# Mutating a minibinder against a Lachnospiraceae PTS EIIA protein

The binder covers a helix and its flanking loops on the PTS EIIA type-4 domain-containing protein from Lachnospiraceae. This surface mixes nonpolar side chains, acidic residues and exposed backbone. The binder is a helical chain of 63 residues.

Target sequence: MQYIIATHGRLALGYVDTIRLVTQVEGLHAVCAYMEDSEFPEDMERLLNSFAPGEPVIVFTDLLGGSVTQKIMELWAGREQFQVFAGVNLPFVIETILSGSMPSRENMEDMLERSREQMVWVNGLLECV

Starting binder sequence: MDAFERLRRRSSRTLRRLRERLRDPNISPEERKEIEERIKAVIRKLFKAMKKRYYGDYYNDKI

Predicted starting complex, target first:
Amino acid sequence: MQYIIATHGRLALGYVDTIRLVTQVEGLHAVCAYMEDSEFPEDMERLLNSFAPGEPVIVFTDLLGGSVTQKIMELWAGREQFQVFAGVNLPFVIETILSGSMPSRENMEDMLERSREQMVWVNGLLECV
Amino acid sequence: MDAFERLRRRSSRTLRRLRERLRDPNISPEERKEIEERIKAVIRKLFKAMKKRYYGDYYNDKI
């Protein structure tokens, strides 16, 4: 199982650093698009090609409808066992990695719903504005 | 149903058909490449619509 966090700029590195503090994950990679010393999507394609044939890959991206997600979906066009989640938050990424396998369709939908519920206006939730 | 949802549903149907064709063991390398380029074209059209829907027209081309 391979996990990739791909973002505009260095956001992916921040995610990776944070996740390694709280998990013992292996196969976690950061791809930082639009950096001076990197080439996107070519760096992403080389990373994908470095994995074992048929190895499952989960990709987490920043903006739905953004260029990073678009280019990654273009790479997906001829690939199997390759899932892309866009607009992720830290709870979703952590839960997905801790599950340790490719989620079923039902589990993907449940995990997404749980993660969306965690984007909360805390003062409003507590009725203490 | 709004125009974006109609596009998304059409895109989903087209992508399913094209991906199923890639699973046919009898397609040639040339046919595979052609199908992959058609898949990419569908993706590009859908994402152009998503970009407008979510970010409007005021962002740069890196968004």
């Amino acid at each position: 199982m391979q996990y990739i966090i791909a973002t505009h700029g260095r956001l992916a590195l921040g995610y990776v650093d944070t996740i390694r503090l709280v998990t013992q994950v292996e196969g976690l990679h950061a791809v930082c698009a639009y950096m001076e010393d990197s080439e996107f999507p070519e760096d992403m394609e080389r990373l994908l090609n470095s994995f074992a044939p048929g190895e499952p890959v989960i990709v987490f991206t920043d903006l739905l409808g953004g260029s990073v997600t678009q280019k990654i979906m273009e790479l997906w066009a001829g690939r199997e066992q390759f899932q892309v989640f866009a607009g992720v938050n830290l709870p979703f990424v952590i839960e997905t990695i801790l599950s340790g396998s490719m989620p079923s369709r039902e589990n993907m939908e449940d995990m997404l719903e749980r993660s969306r519920e965690q984007m909360v206006w805390v003062n409003g939730l507590l009725e203490c504005v | 149903m709004d125009a974006f949802e109609r596009l998304r549903r059409r895109s989903s149907r087209t992508l399913r058909r094209l991906r199923e064709r890639l699973r046919d063991p009898n397609i040639s390398p040339e046919e595979r490449k052609e199908i992959e380029e058609r898949i990419k074209a569908v993706i590009r059209k859908l994402f152009k619509a998503m970009k407008k829907r979510y970010y409007g027209d005021y962002y740069n081309d890196k968004i």

All structures, and every gain, loss or lack of change in binding, are estimated by computation rather than measured.

Binder helix 2 runs along the target from G78 to L63, while helix 1 meets target residues W76 to E80 and the binder's tail reaches target H8 and S67. Each variant carries two binder mutations and is compared with the baseline, the best design up to that point.

## 1. E36G and K51Q

The E36G/K51Q variant appears, in the model, to bind much less strongly than the baseline. Binder E36 in helix 2 rests against target G78, and glycine gives up that contact. Farther along the helix, glutamine only grazes target G65, as the lysine does. Binder R19 also loses its hydrogen bonds to the backbone of target W76 and R79. Glycine's flexibility may loosen the helix and disturb this end of the interface.

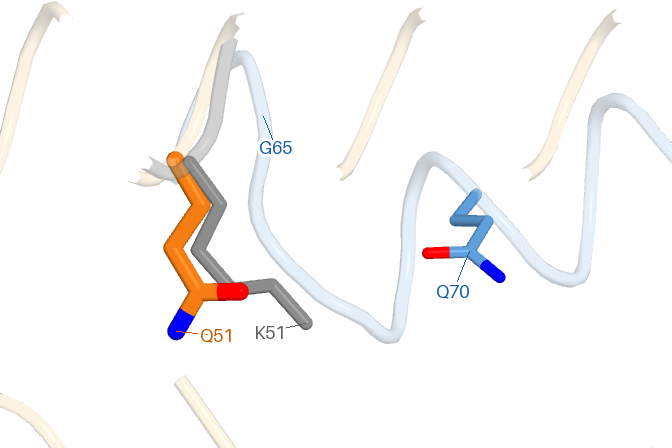
K51Q is shown near target G65 and Q70, with the old side chain in gray, the new one in orange and target residues in blue. The close-ups each come from a single predicted structure, whose polar contacts are dashed; the text follows the consensus of the predictions, so the two can differ.

## 2. L22V and R44E

Compared with the baseline, L22V with R44E is predicted to reduce affinity sharply. Binder R44 in helix 2 packs against target E74 and forms a salt bridge with it. Glutamate instead puts two negative charges close together, the likeliest cause of the loss. In helix 1, L22V only trims a marginal contact with target A77 and G78.

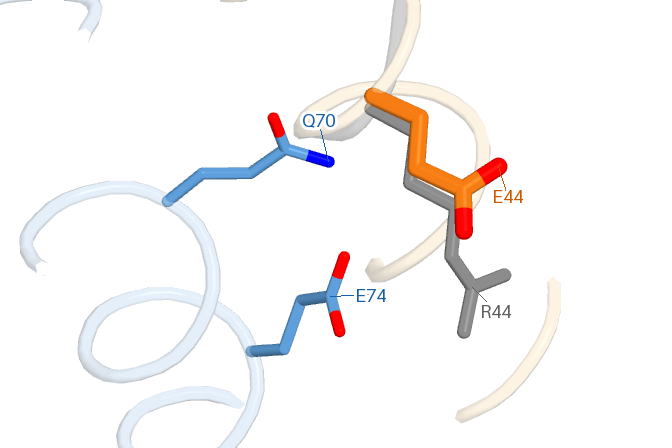
R44E is shown with target Q70 and E74.

## 3. R19W and Y54H

When introduced together, R19W and Y54H severely impair modelled binding. From helix 1, binder R19 hydrogen-bonds to the backbone of target W76, A77 and R79 and pairs with target E80. Tryptophan lies against target A77 and G78 but makes none of those bonds, and binder E36, I39 and K40 lose packing nearby. Position 54 in helix 2 keeps its contact with target L64, so suspicion falls mainly on R19W.

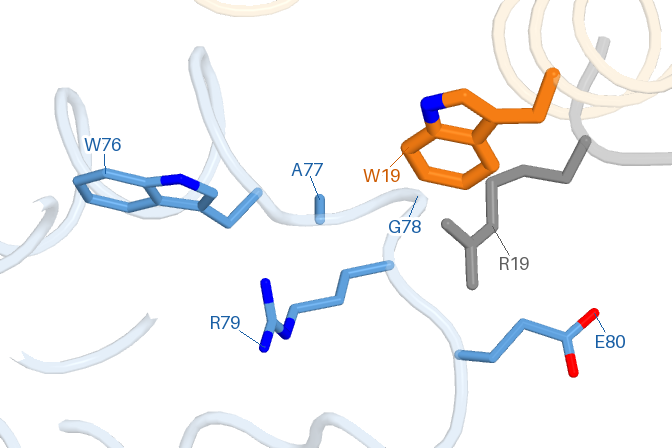
R19W is shown beside target W76, A77, G78, R79 and E80.

## 4. I43H and I63T

With I43H and I63T, predicted binding deteriorates greatly, and the model cannot place the binder reliably. In the baseline, binder I43 in helix 2 packs against target M73, E74 and W76, while the terminal I63 bonds through its backbone to target H8 and S67. A polar ring may fit poorly in the largely nonpolar site at position 43, but there are no dependable contacts to confirm this.

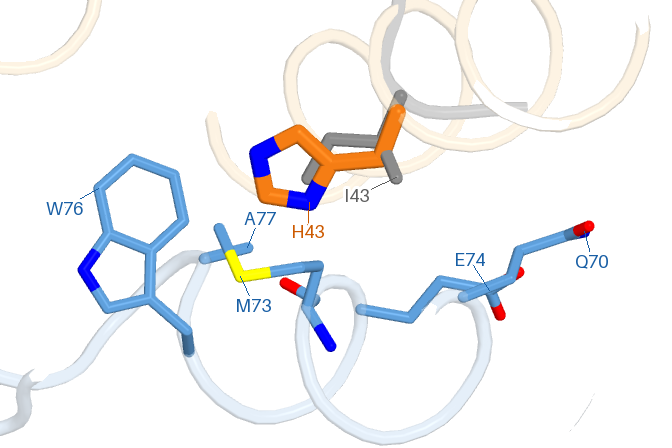
I43H, overlaid on the baseline pose, is shown with target Q70, M73, E74, W76 and A77.

## 5. K51R and I63V

Within the binder, K51R and I63V increase the predicted affinity. K51 in helix 2 hardly reaches target G65, whereas arginine, with its broader array of donors, hydrogen-bonds to both the G65 backbone and target Q70. At the binder's terminus, valine gives up packing on target L63 but keeps the backbone bonds to target H8 and S67. The new arginine bonds plausibly explain the gain, and both mutations enter the baseline.

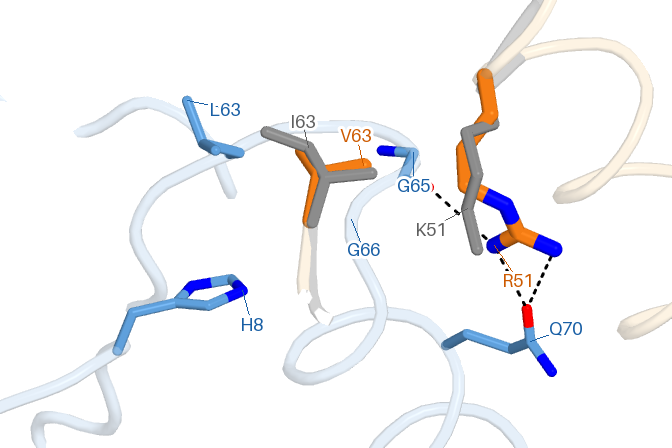
K51R and I63V are shown with target H8, L63, G65, G66 and Q70.

## 6. E36F and R44Q

The E36F/R44Q variant seems, by prediction, to bind far more weakly than the baseline. Phenylalanine at binder position 36 finds no stable contact to replace the one with target G78. Glutamine at 44 loses the salt bridge and only brushes target Q70 and E74, which suggests that avoiding repulsion is not enough here. Binder R19 also loses bonds to target W76 and E80.

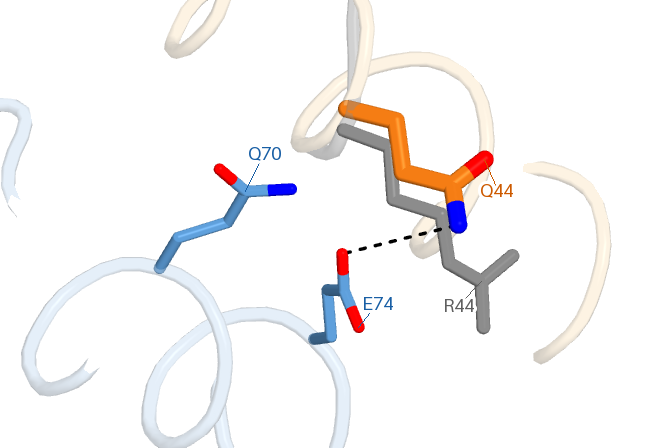
R44Q is shown with target Q70 and E74.

## 7. F47Y and Y55F

F47Y with Y55F is predicted to reduce affinity relative to the baseline. Tyrosine at binder position 47, in helix 2, keeps the packing on target G65, T69, Q70 and M73. Removing the hydroxyl at position 55 of the same helix costs a hydrogen bond to the backbone of target L64, and binder R51 loses its bond to target G65. These two missing bonds could account for the decline.

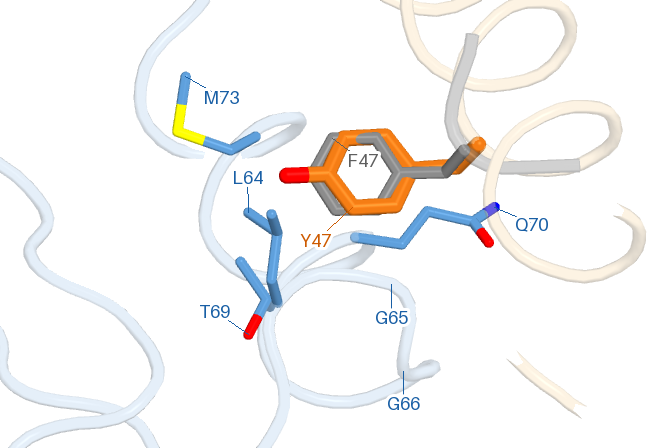
F47Y is shown among target L64, G65, G66, T69, Q70 and M73.

## 8. R8K and L15I

Introducing R8K and L15I into helix 1 improves modelled binding. Binder position 8 has no lasting target contact with either residue. L15 only skims target W76, whereas isoleucine packs against it, and this nonpolar contact is the more likely source of the gain. The improvement comes even though binder R19 and R23 lose their salt bridges with target E80. Both mutations join K51R and I63V in the baseline.

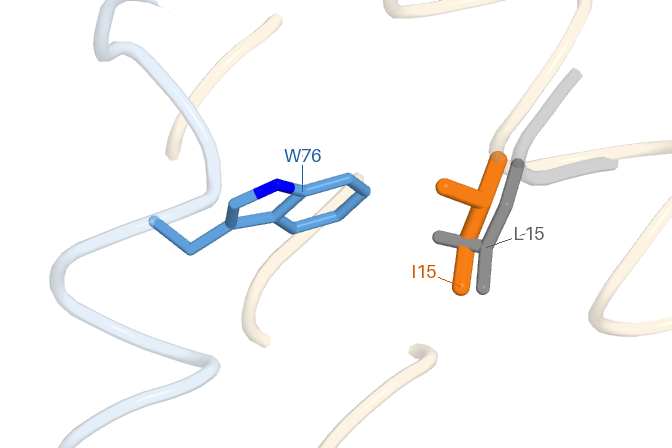
L15I is shown next to target W76.

## 9. I43V and Y55I

With I43V and Y55I, predicted binding falls well below the baseline. Valine at binder position 43, one carbon smaller, still meets target M73 and E74 but no longer reaches W76. Binder I15 and R19 lose hold of that tryptophan too. Isoleucine at 55 touches target G65 in place of L63 and cannot donate the hydrogen bond to L64. Either site could contribute.

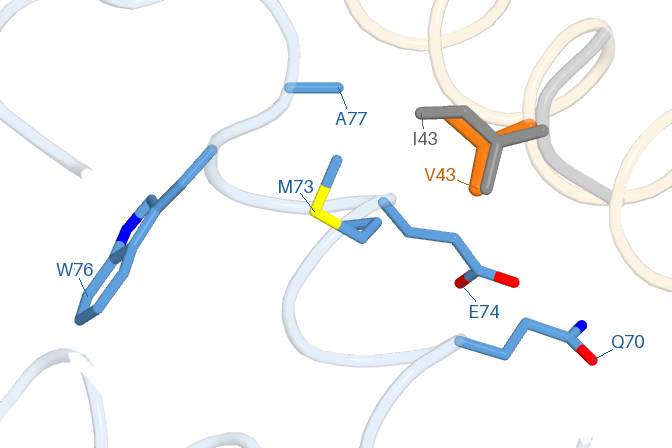
I43V is shown with target Q70, M73, E74, W76 and A77.

## 10. M50L and V63N

The M50L and V63N changes greatly decrease the binder's computed affinity. M50 in helix 2 spans target L64 and G65, but leucine meets only L64. The terminal asparagine lies against target Y34, without the backbone bonds to target H8 and S67. Binder Y55 and Y59 gain hydrogen bonds to target G65 and H8, respectively, but these apparently do not compensate.

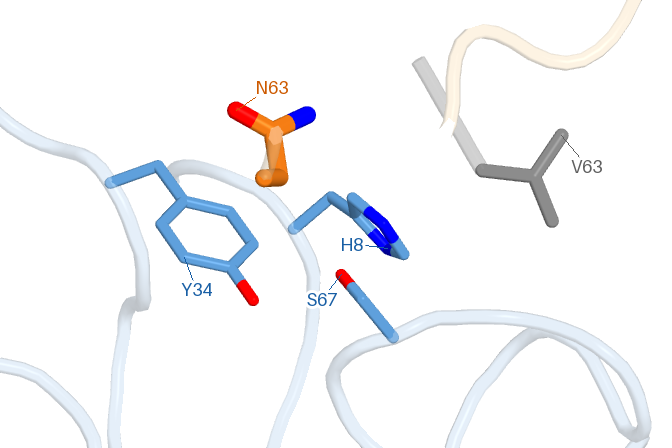
V63N is shown with target H8, Y34 and S67, with the baseline binder overlaid on the new pose.

## 11. R53H and Y59M

The R53H/Y59M variant appears in the calculations to bind less strongly than the baseline. Neither binder position, 53 in helix 2 or 59 in helix 3, touches the target consistently before or after mutation. The contacts do not explain this loss.

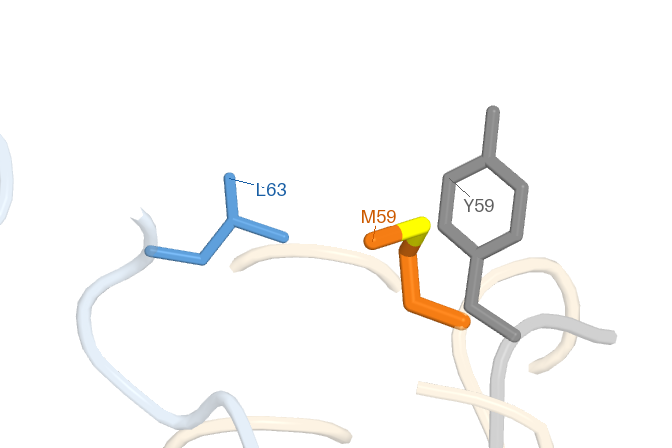
Y59M is shown with target L63.

## 12. I43N and Y55W

Against the baseline, I43N with Y55W is predicted to lower affinity substantially. Asparagine at binder position 43 makes only glancing contact with target M73 and W76, and binder R44 and M50 lose some packing. Tryptophan at 55 retains both the contact with target L63 and the bond to the L64 backbone. The loss therefore probably stems from the smaller, polar side chain at 43.

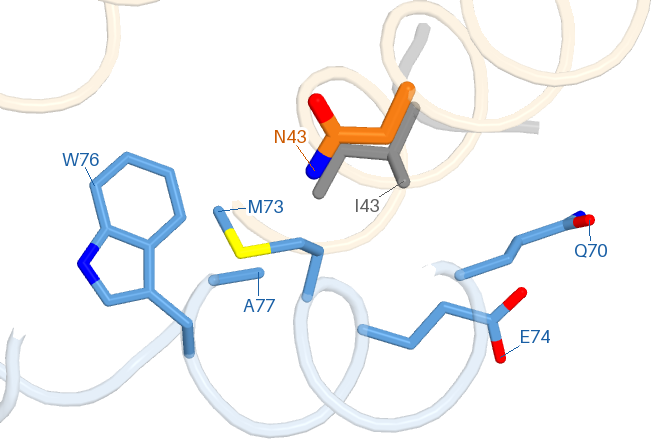
I43N is shown with target Q70, M73, E74, W76 and A77.

## 13. M50K and N60A

When M50K and N60A are introduced, modelled binding is strongly impaired. Like leucine, lysine at binder position 50 keeps target L64 but misses G65, and it brings a charge to a nonpolar patch. Binder Y54 and Y55 lose their packing on target L64 and L63, respectively. Position 60 in helix 3 has no persistent target contact in either form, making M50K the likelier cause.

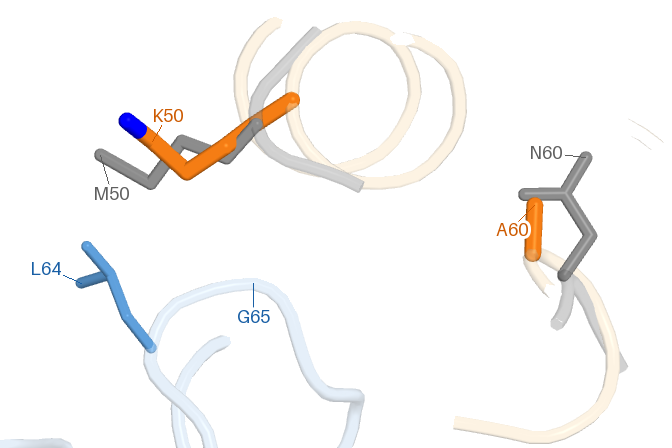
M50K and N60A are shown with target L64 and G65.

## 14. I39H and F47M

Predicted binding deteriorates markedly with I39H and F47M. Histidine at binder position 39, in helix 2, keeps target A77 and adds W76, while methionine at 47 touches the same four target residues as phenylalanine. Both salt bridges to target E80 return, but binder R19 loses its bond to target A77 and binder I43 its packing on target E74. These mixed changes do not clearly explain so large a drop, although methionine may cover the surface less well than a flat ring.

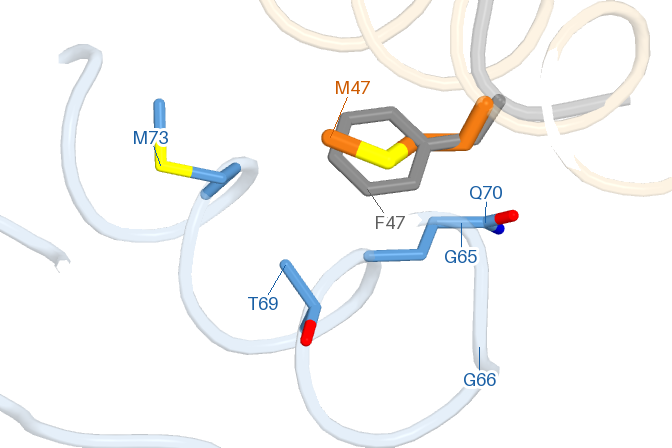
F47M is shown among target G65, G66, T69, Q70 and M73.

## 15. R32T and Y55H

In the binder, R32T and Y55H cause a large decrease in predicted affinity. Threonine at 32, in helix 2, loses only a faint contact with target G78. Histidine at 55 preserves the hydrogen bond to the backbone of target L64 but no longer packs on target L63. The bond alone may thus be insufficient without a larger ring.

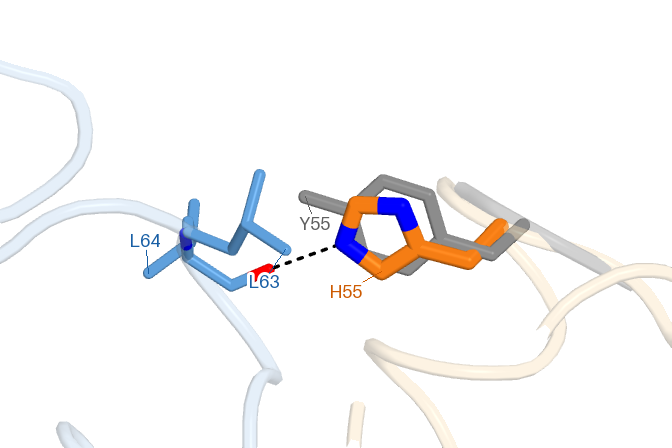
Y55H is shown with target L63 and L64.

## 16. F47K and R51F

The F47K/R51F variant is modelled as binding much less strongly than the baseline, and no trustworthy bound arrangement emerges. Lysine replaces the binder ring that covers target G65, T69, Q70 and M73, while phenylalanine cannot supply the hydrogen bonds that R51 makes to G65 and Q70. Either change could plausibly unseat the middle of the interface.

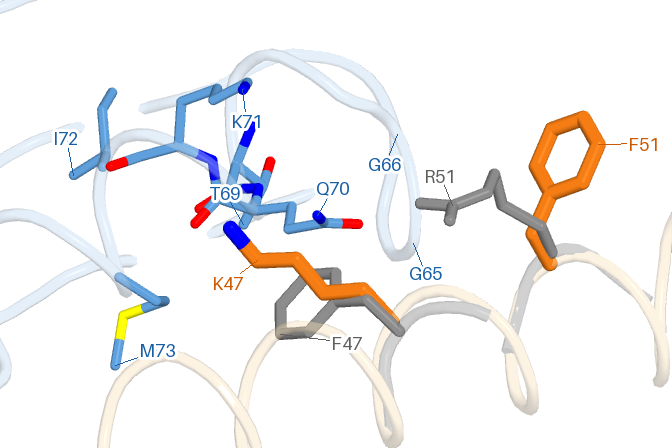
F47K and R51F, overlaid on the baseline pose, are shown with target G65, G66 and T69 through M73.

## What the predictions favor

The best design is variant 8, which carries R8K, L15I, K51R and I63V. It is predicted to bind far better than the starting design, with a confidently modelled interface.

Final binder sequence: MDAFERLKRRSSRTIRRLRERLRDPNISPEERKEIEERIKAVIRKLFKAMRKRYYGDYYNDKV

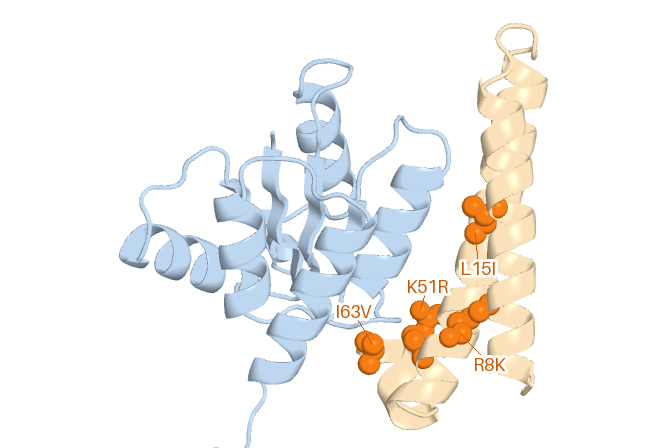
The final complex is shown with the target in pale blue, the binder in pale orange and the side chains that differ from the start as orange spheres.

Because the mutations come in pairs, preferences at single positions are inferences. The predictions favor a nonpolar core on the binder: I15 and I43 against target W76, I39 against A77, F47 over the G65 to M73 surface, and M50 and Y54 against L64.

Around this core, they favor three binder arginines: R19 for the target backbone at W76, A77 and R79, R44 for target E74, and R51 for target G65 and Q70. Binder Y55 combines packing on target L63 with a bond to the L64 backbone, E36 rests on target G78, and V63 holds target H8 and S67 through its backbone. Salt bridges to target E80 appear dispensable.

The models argue against an acidic or neutral residue at binder position 44, smaller or polar residues at 43, lysine at 47 or 50, and replacements that break the backbone hydrogen bonds made from positions 19, 51, 55 and 63.